The target was glutaredoxin-C2 from Arabidopsis thaliana.

Target sequence: MAMQKAKEIVNSESVVVFSKTYCPYCVRVKELLQQLGAKFKAVELDTESDGSQIQSGLAEWTGQRTVPNVFIGGNHIGGCDATSNLHKDGKLVPLLTEAGAIAGKTATTSA

Starting nanobody, numbered sequentially: EVQLVESGGGLVKPGGSLRLSCAASGFTLEDYSMAWFRQAPGKEREFVSAIIRVGVTFYARSVKGRFTISRDNAKNSLYLQMNSLRAEDTAVYYCAAARRLYYLPDYSYYDYWGQGTLVTVSS

Predicted structure:
Amino acid sequence: MAMQKAKEIVNSESVVVFSKTYCPYCVRVKELLQQLGAKFKAVELDTESDGSQIQSGLAEWTGQRTVPNVFIGGNHIGGCDATSNLHKDGKLVPLLTEAGAIAGKTATTSA
Amino acid sequence: EVQLVESGGGLVKPGGSLRLSCAASGFTLEDYSMAWFRQAPGKEREFVSAIIRVGVTFYARSVKGRFTISRDNAKNSLYLQMNSLRAEDTAVYYCAAARRLYYLPDYSYYDYWGQGTLVTVSS
Repeated sequence: MAMQKAKEIVNSESVVVFSKTYCPYCVRVKELLQQLGAKFKAVELDTESDGSQIQSGLAEWTGQRTVPNVFIGGNHIGGCDATSNLHKDGKLVPLLTEAGAIAGKTATTSA
Repeated sequence: EVQLVESGGGLVKPGGSLRLSCAASGFTLEDYSMAWFRQAPGKEREFVSAIIRVGVTFYARSVKGRFTISRDNAKNSLYLQMNSLRAEDTAVYYCAAARRLYYLPDYSYYDYWGQGTLVTVSS
């Protein structure tokens, strides 16, 4: 079972996006994180030799089979809608900062 | 000295509601990742819910949509509103605090723990 591998990947990085290269929602999430200056690891399940097993392990572990499947600070966030809603609510940037994924602490407004 | 004291547990029928409280002293609750865990007889302690310093909340899959975590920073207290209770929710519920954002379901990262409050869901 690849569930343990999925957990190890998630715990190794501040942000992990389980993704597929052809998925428009996956692209949208990765672009949002890039725009915010966040460090993240994308695991492209369609190019991984064990990608389907990892995806099944994620479903068993989290209840979510779909991609994008986003983890911040090792914690399951959800998909594109969940991530986008955190951003709309003004919570995504502070969460990324708390997880150490945004390199700069203060944005453009501080002296 | 740091203390976490849970209250509000009790006996409730399936479908009922309870509200748990956790009073913190010796530290500012707002500066911590705060969580509820529970432990049923014969099982490992399991994650229920957390609220982190920046106010983002997390829920175990089994309780999402039924439980609501919140905090009152003025009272230095953490709460868990438990609705639509089921027999499998029967457990001792623990309040816990961690200084940093770690993997929230991993109880080994939590520095402070309360003594627990018993919730029994039974006909």

All structures and binding outcomes described here were computed, not measured.

## Candidate 1

The variant with tryptophan in place of Val54 was predicted to be a compromised binder. In CDR2, Val54 had rested against target Pro94. The substitution left no reliable binding pose, suggesting that the indole was too bulky for this site.

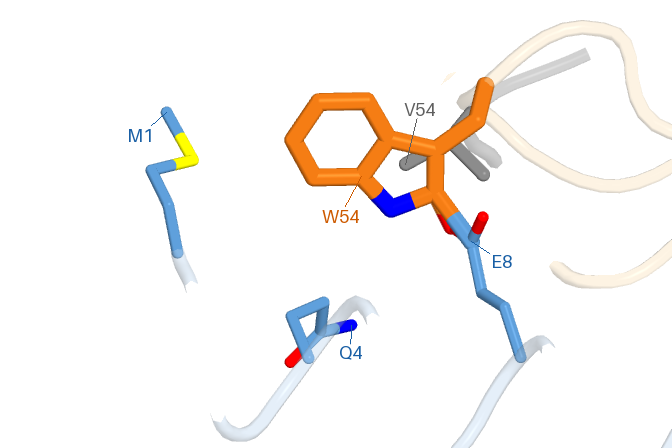
Tryptophan in place of Val54, with the old side chain gray, the new one orange, and target Met1, Gln4 and Glu8 blue. Throughout, dashed lines are the polar contacts of just the one model drawn; only those that persist from model to model count as bonds in the text.

## Candidate 2

Alanine in place of Val54, isoleucine in place of Tyr103 and glutamine in place of Pro105 were tried together; predicted binding dropped. In CDR3, Tyr103 had lain against target Trp61 and Gly74, and Pro105 had grazed target Asn75. The new complex was too uncertain to implicate any one substitution.

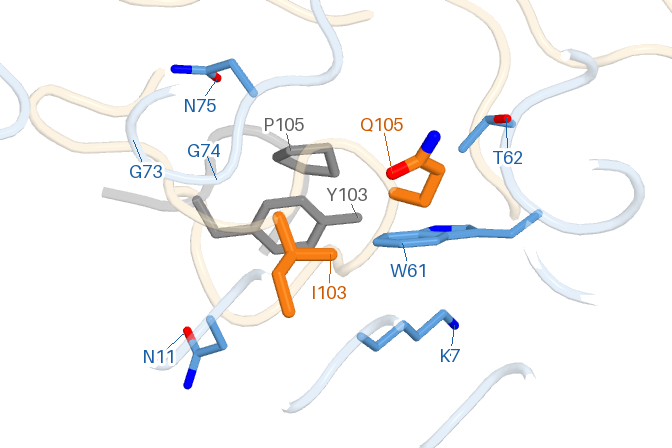
Isoleucine in place of Tyr103 and glutamine in place of Pro105, with target Asn11, Trp61, Gly74 and Asn75.

## Candidate 3

The complex bearing isoleucine in place of Leu101 was predicted to be looser than that of the running best. Leu101 of CDR3 had fitted against helical target residues Glu98 and Ala99. Its isomer gave no dependable pose, perhaps because branching nearer the backbone spoiled that fit.

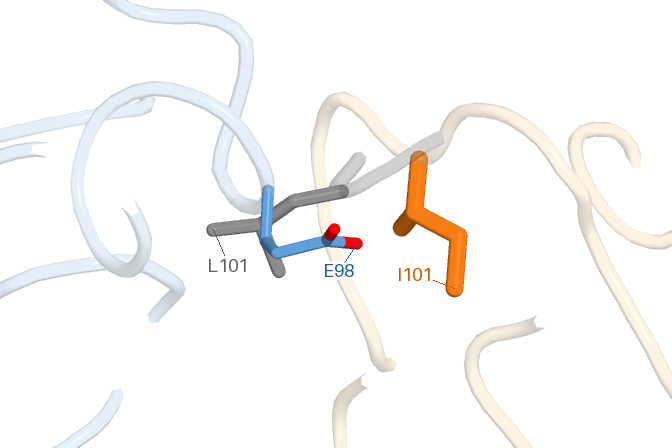
Isoleucine in place of Leu101, with target Glu98.

## Candidate 4

The binder with arginine in place of Val54 underperformed the running best in the prediction and could not be placed reliably. A long, charged side chain was probably a poor partner for the nonpolar ring of target Pro94.

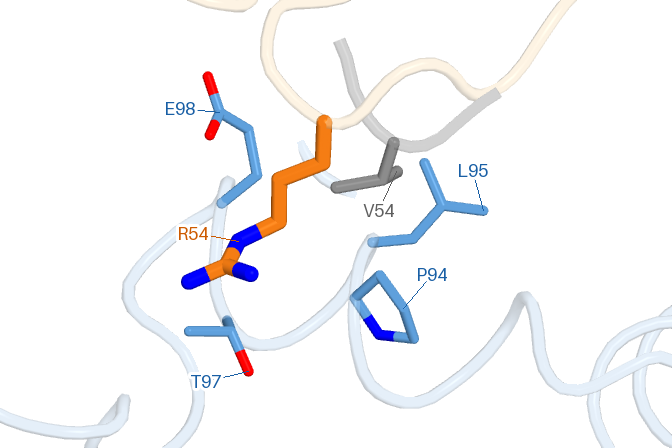
Arginine in place of Val54, with target Pro94, Leu95 and Glu98.

## Candidate 5

The variant with leucine in place of Met34, asparagine in place of Ala98 and lysine in place of Tyr102 was modelled as equivalent to the running best and was not kept. Binder positions 34 and 98 made no stable target contact before or after. Lys102 preserved the backbone hydrogen bond to target Asn75, which needs no aromatic ring, while binder Val54 lost its contact with target Pro94.

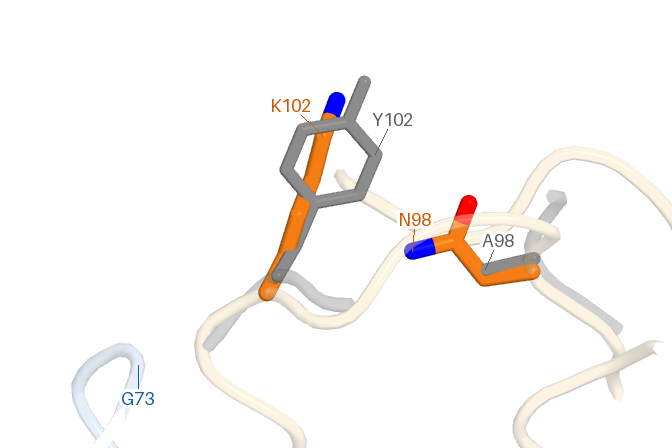
Lysine in place of Tyr102 and asparagine in place of Ala98, with target Gly73.

## Candidate 6

Histidine in place of Arg53, phenylalanine in place of Val56 and threonine in place of Leu104 were tried; computed binding fell. The original residues had supplied a salt bridge to target Glu98, packing against target Lys91, and both packing and a backbone hydrogen bond at target Asn75, respectively. No credible pose remained, and the effects could not be separated.

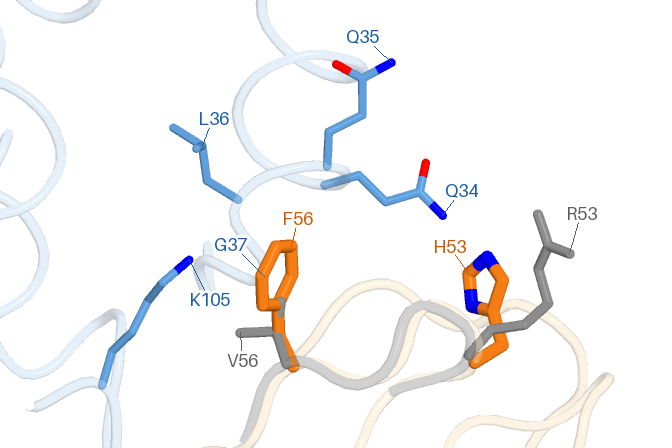
Phenylalanine in place of Val56 and histidine in place of Arg53, with target Gln34, Gln35 and Leu36.

## Candidate 7

With isoleucine in place of Val56, the modelled complex was probably looser than with the running best. Valine had leaned on target Lys91, whereas isoleucine left the pose uncertain, hinting that even one extra carbon was hard to accommodate.

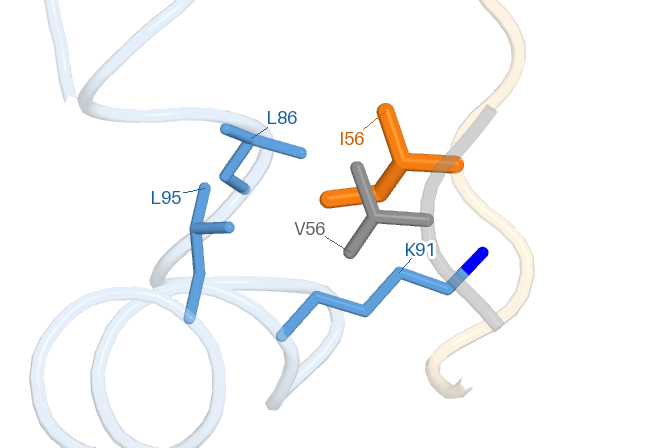
Isoleucine in place of Val56, with target Leu86, Lys91 and Leu95.

## Candidate 8

The binder with asparagine in place of Arg53, tyrosine in place of Gly55 and arginine in place of Leu101 was predicted to underperform the running best. No clear pose emerged. Possible causes included losing the charge paired with target Glu98, adding bulk beside target Lys91 and disturbing the packing at target Ala99.

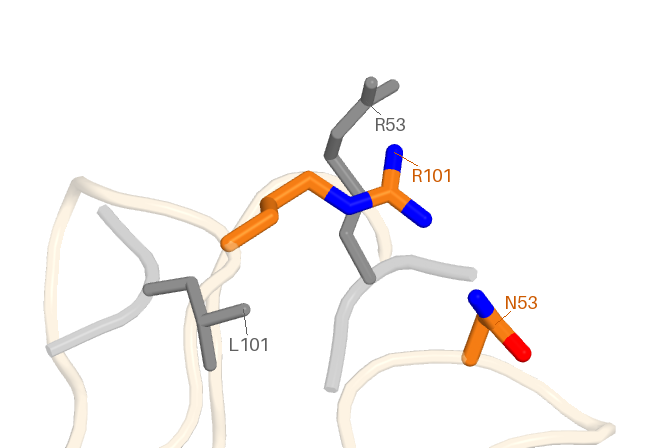
Arginine in place of Leu101 and asparagine in place of Arg53 on the binder.

## Candidate 9

The variant with tyrosine in place of both Arg53 and Val54 and glutamine in place of Val56 behaved as a poorer binder in the model, with no settled pose. It exchanged the salt bridge to target Glu98 and compact contacts with target Pro94 and Lys91 for aromatic and polar groups that may not have fitted this helical surface.

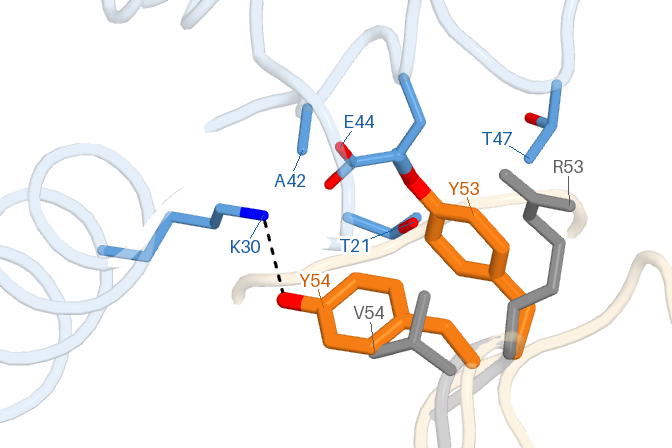
Tyrosine in place of both Val54 and Arg53, with target Thr21, Lys30 and Glu44.

## Candidate 10

Glutamine in place of Leu104 was tried; modelled binding dropped. Leu104 had both packed against target Asn75 and formed a backbone hydrogen bond to it. Glutamine offered the same backbone yet gave no trustworthy pose, suggesting that the leucine side chain mattered.

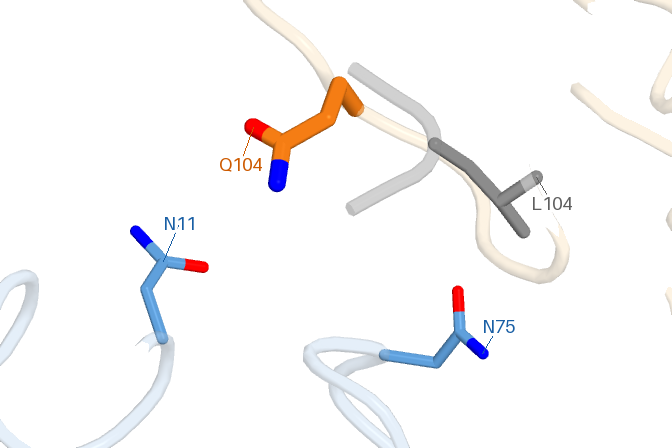
Glutamine in place of Leu104, with target Asn11 and Asn75.

## Candidate 11

The complex bearing valine in place of Ile52, isoleucine in place of Tyr103 and glutamine in place of Pro105 was predicted to be tighter, and this design replaced the starting nanobody as the running best. Binder residue 103 shifted from target Trp61 and Gly74 to Asn11, and residue 105 brushed target Trp61 instead of Asn75. Val52, like the isoleucine before it, only grazed target Leu95. Candidate 2 had carried the same CDR3 pair, so its value appeared to depend on the accompanying CDR2 residues.

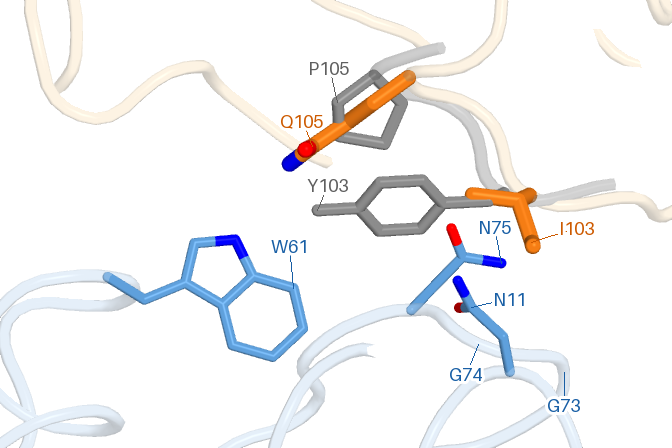
Isoleucine in place of Tyr103 and glutamine in place of Pro105, with target Asn11, Trp61 and Asn75.

## Candidate 12

The binder with serine in place of Glu30, tyrosine in place of Ile103 and glycine in place of Gln105 fell short of the running best in the prediction. Binder position 30 stayed out of steady contact. Tyr103 added backbone hydrogen bonds to target Gly73 and Asn75, while Tyr102 lost its own to Asn75, and framework Arg61 switched its bond from the backbone of target Glu60 to that of Gly63. The contacts did not clearly explain the decline, although glycine may have made CDR3 too flexible.

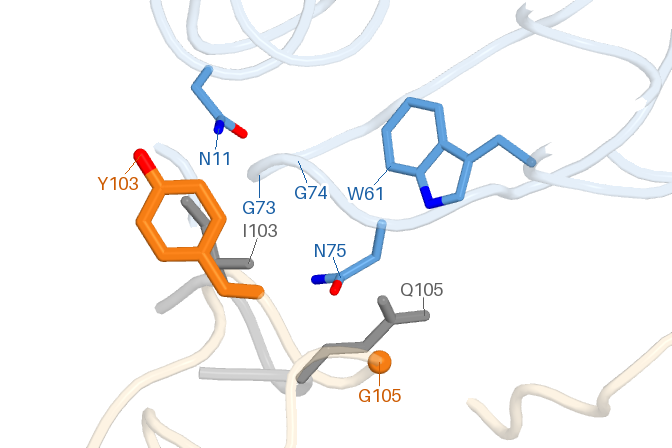
Tyrosine in place of Ile103 and glycine in place of Gln105, with target Asn11, Gly73 and Asn75.

## Candidate 13

The variant with serine in place of Glu30, lysine in place of Tyr102 and tyrosine in place of Ile103 was predicted to be equivalent to the running best and was set aside. Tyr103 hydrogen-bonded to target Asn11 and Gly73, and the backbone bond to target Asn75 passed from binder residue 102 to Leu101. Binder Arg61 lost its bond to target Glu60, so gains and losses may have balanced.

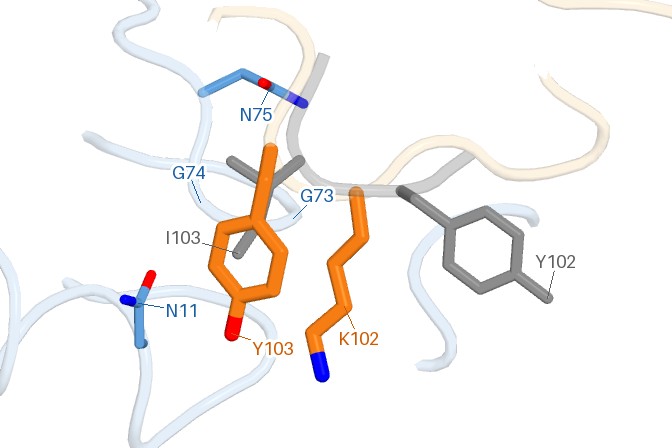
Tyrosine in place of Ile103 and lysine in place of Tyr102, with target Asn11, Gly73 and Asn75.

## Candidate 14

Asparagine in place of Arg100 was tried; predicted binding fell. Neither residue at this CDR3 position held a stable target contact. The bond from binder Arg61 to target Glu60 disappeared, but candidate 13 had lost it without a net penalty, so the cause remained unclear.

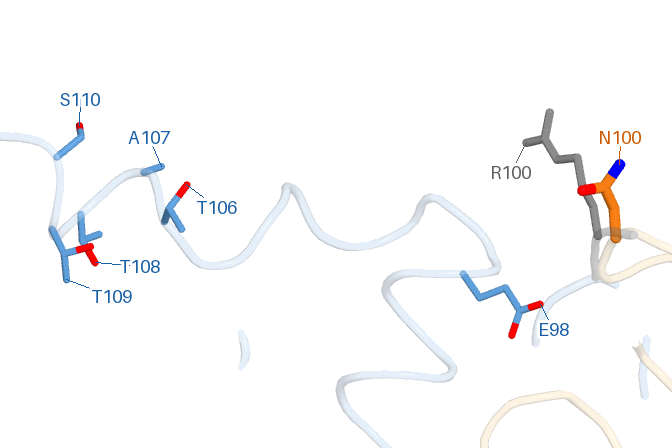
Asparagine in place of Arg100, with target Glu98 and Thr106 through Ser110.

## Candidate 15

The complex bearing alanine in place of Val54 was computed to be tighter, and this design became the running best. Ala54 kept the contact with target Pro94 and added packing against Leu95 and a backbone hydrogen bond to Glu98, although binder Arg61 stopped packing against target Gly63. The smaller side chain plausibly let CDR2 settle closer to the helix. This design differed from candidate 2 only by valine in place of Ile52, so that lightly contacting position evidently mattered in this combination.

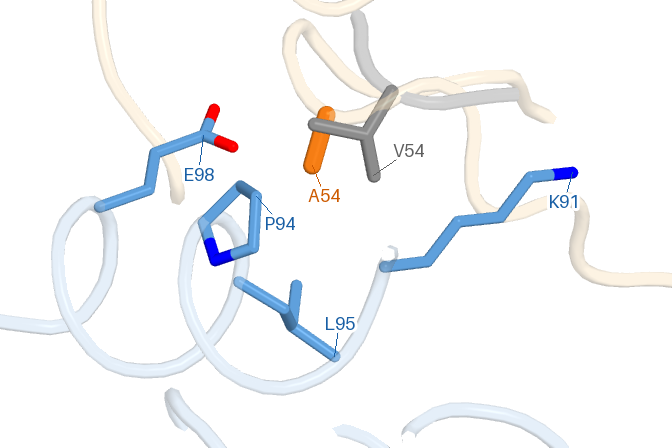
Alanine in place of Val54, with target Pro94, Leu95 and Glu98.

## Candidate 16

The binder with glutamine in place of Ile103 matched the running best in the model and was not retained. Gln103 stayed against target Asn11 and gained hydrogen bonds to it and to the backbone of target Gly73. Binder Ala54 lost its contacts with target Leu95 and Glu98, possibly cancelling the gain.

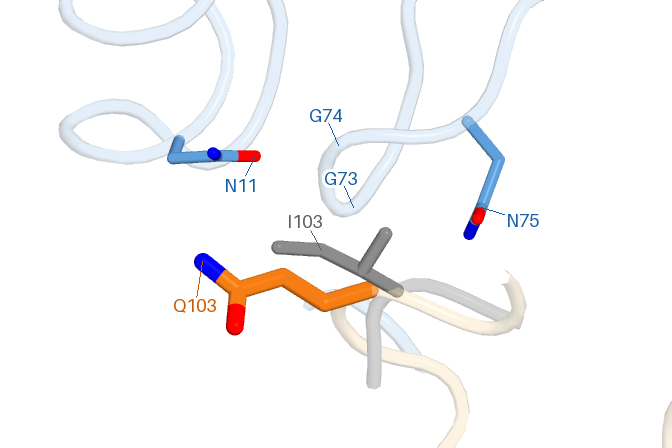
Glutamine in place of Ile103, with target Asn11 and Gly73.

## Candidate 17

The variant with valine in place of Ala54, tyrosine in place of Ile103 and proline in place of Gln105 was predicted to be a severely compromised binder. It restored the starting sequence except for Val52, which therefore could not account for the gains alone. Val54 touched target Pro94 but no longer Leu95 or Glu98. Tyr103 spread across target Asn11, Trp61 and Gly74, but this broader contact did not rescue the design.

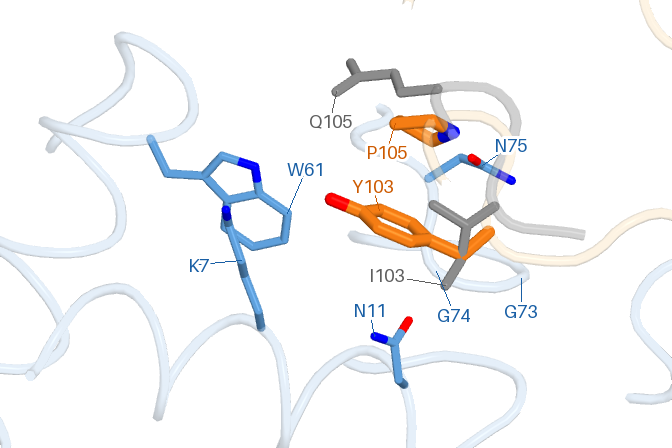
Tyrosine in place of Ile103 and proline in place of Gln105, with target Asn11, Trp61 and Gly74.

## Candidate 18

Tryptophan in place of Val56 was tried; computed binding dropped sharply. Val56 had nestled among target Leu86, Lys91 and Leu95, and no reliable pose survived its replacement. As with isoleucine, a lack of room was the likely reason.

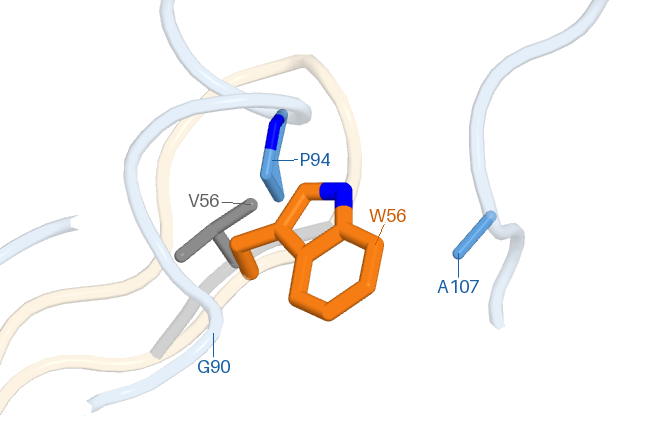
Tryptophan in place of Val56, with target Gly90, Pro94 and Ala107.

## Candidate 19

The complex bearing isoleucine in place of Leu29, lysine in place of Tyr102 and asparagine in place of Tyr109 was predicted to be tighter than that of the running best, and all three substitutions were kept. Lys102 retained the backbone hydrogen bond to target Asn75, while binder positions 29 and 109 had no lasting target contact before or after. The contacts did not explain the gain, and no single substitution could be credited.

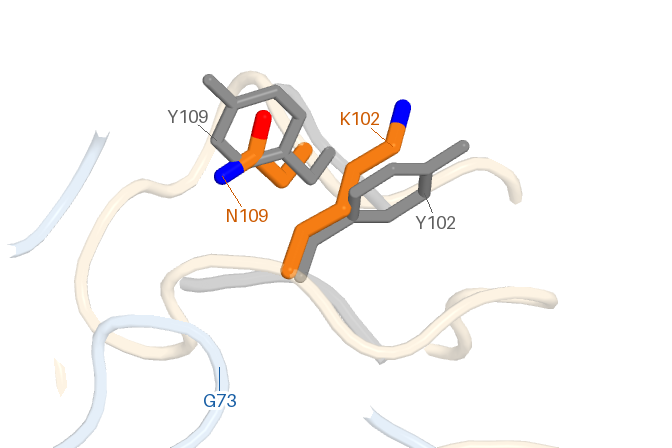
Lysine in place of Tyr102 and asparagine in place of Tyr109, with target Gly73.

## What the predictions favored

Candidate 19 was the best design overall, with far better predicted binding than the starting nanobody. It carried the new residues Ile29, Val52, Ala54, Lys102, Ile103, Gln105 and Asn109, and its interface was modelled with confidence.

Final sequence: EVQLVESGGGLVKPGGSLRLSCAASGFTIEDYSMAWFRQAPGKEREFVSAIVRAGVTFYARSVKGRFTISRDNAKNSLYLQMNSLRAEDTAVYYCAAARRLKILQDYSNYDYWGQGTLVTVSS

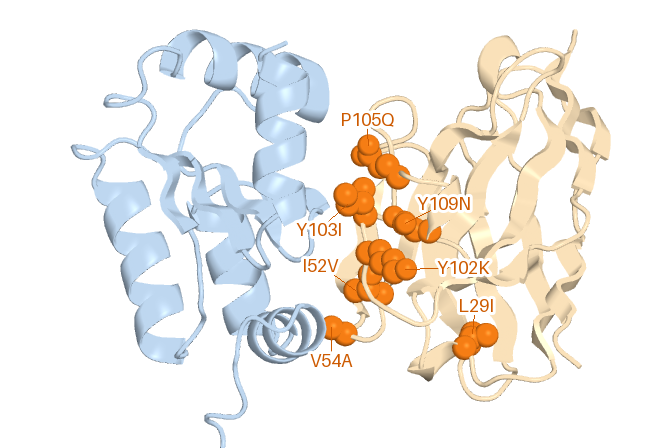
The final complex, with the target pale blue, the binder pale orange and side chains that differ from the start as orange spheres.

Against the target's helical surface at Leu86, Lys91, Pro94 and Leu95, the predictions favored small, nonpolar CDR2 side chains: valine at 56, and alanine at 54 when accompanied by valine at 52. Binder Gly55 added a backbone hydrogen bond to target Lys91. Binder Arg53 and Leu101 covered target Glu98, although the arginine ended in a packing contact instead of its initial salt bridge. Binder Phe58 lay against target Asn75 and Ile77, and Arg61 engaged target Glu60, Thr62 and Gly63; neither binder residue was varied.

In CDR3, the favored design made backbone hydrogen bonds from positions 102 and 104 to target Asn75. Position 102 accepted tyrosine or lysine, whereas 104 did best with leucine. Position 103, facing target Asn11, was served about equally by isoleucine and glutamine.

The predictions argued against larger side chains at binder positions 54 and 56, isoleucine at 101, glutamine at 104 and asparagine at 100. Extra hydrogen bonds around position 103 brought no net predicted gain when contacts elsewhere were lost.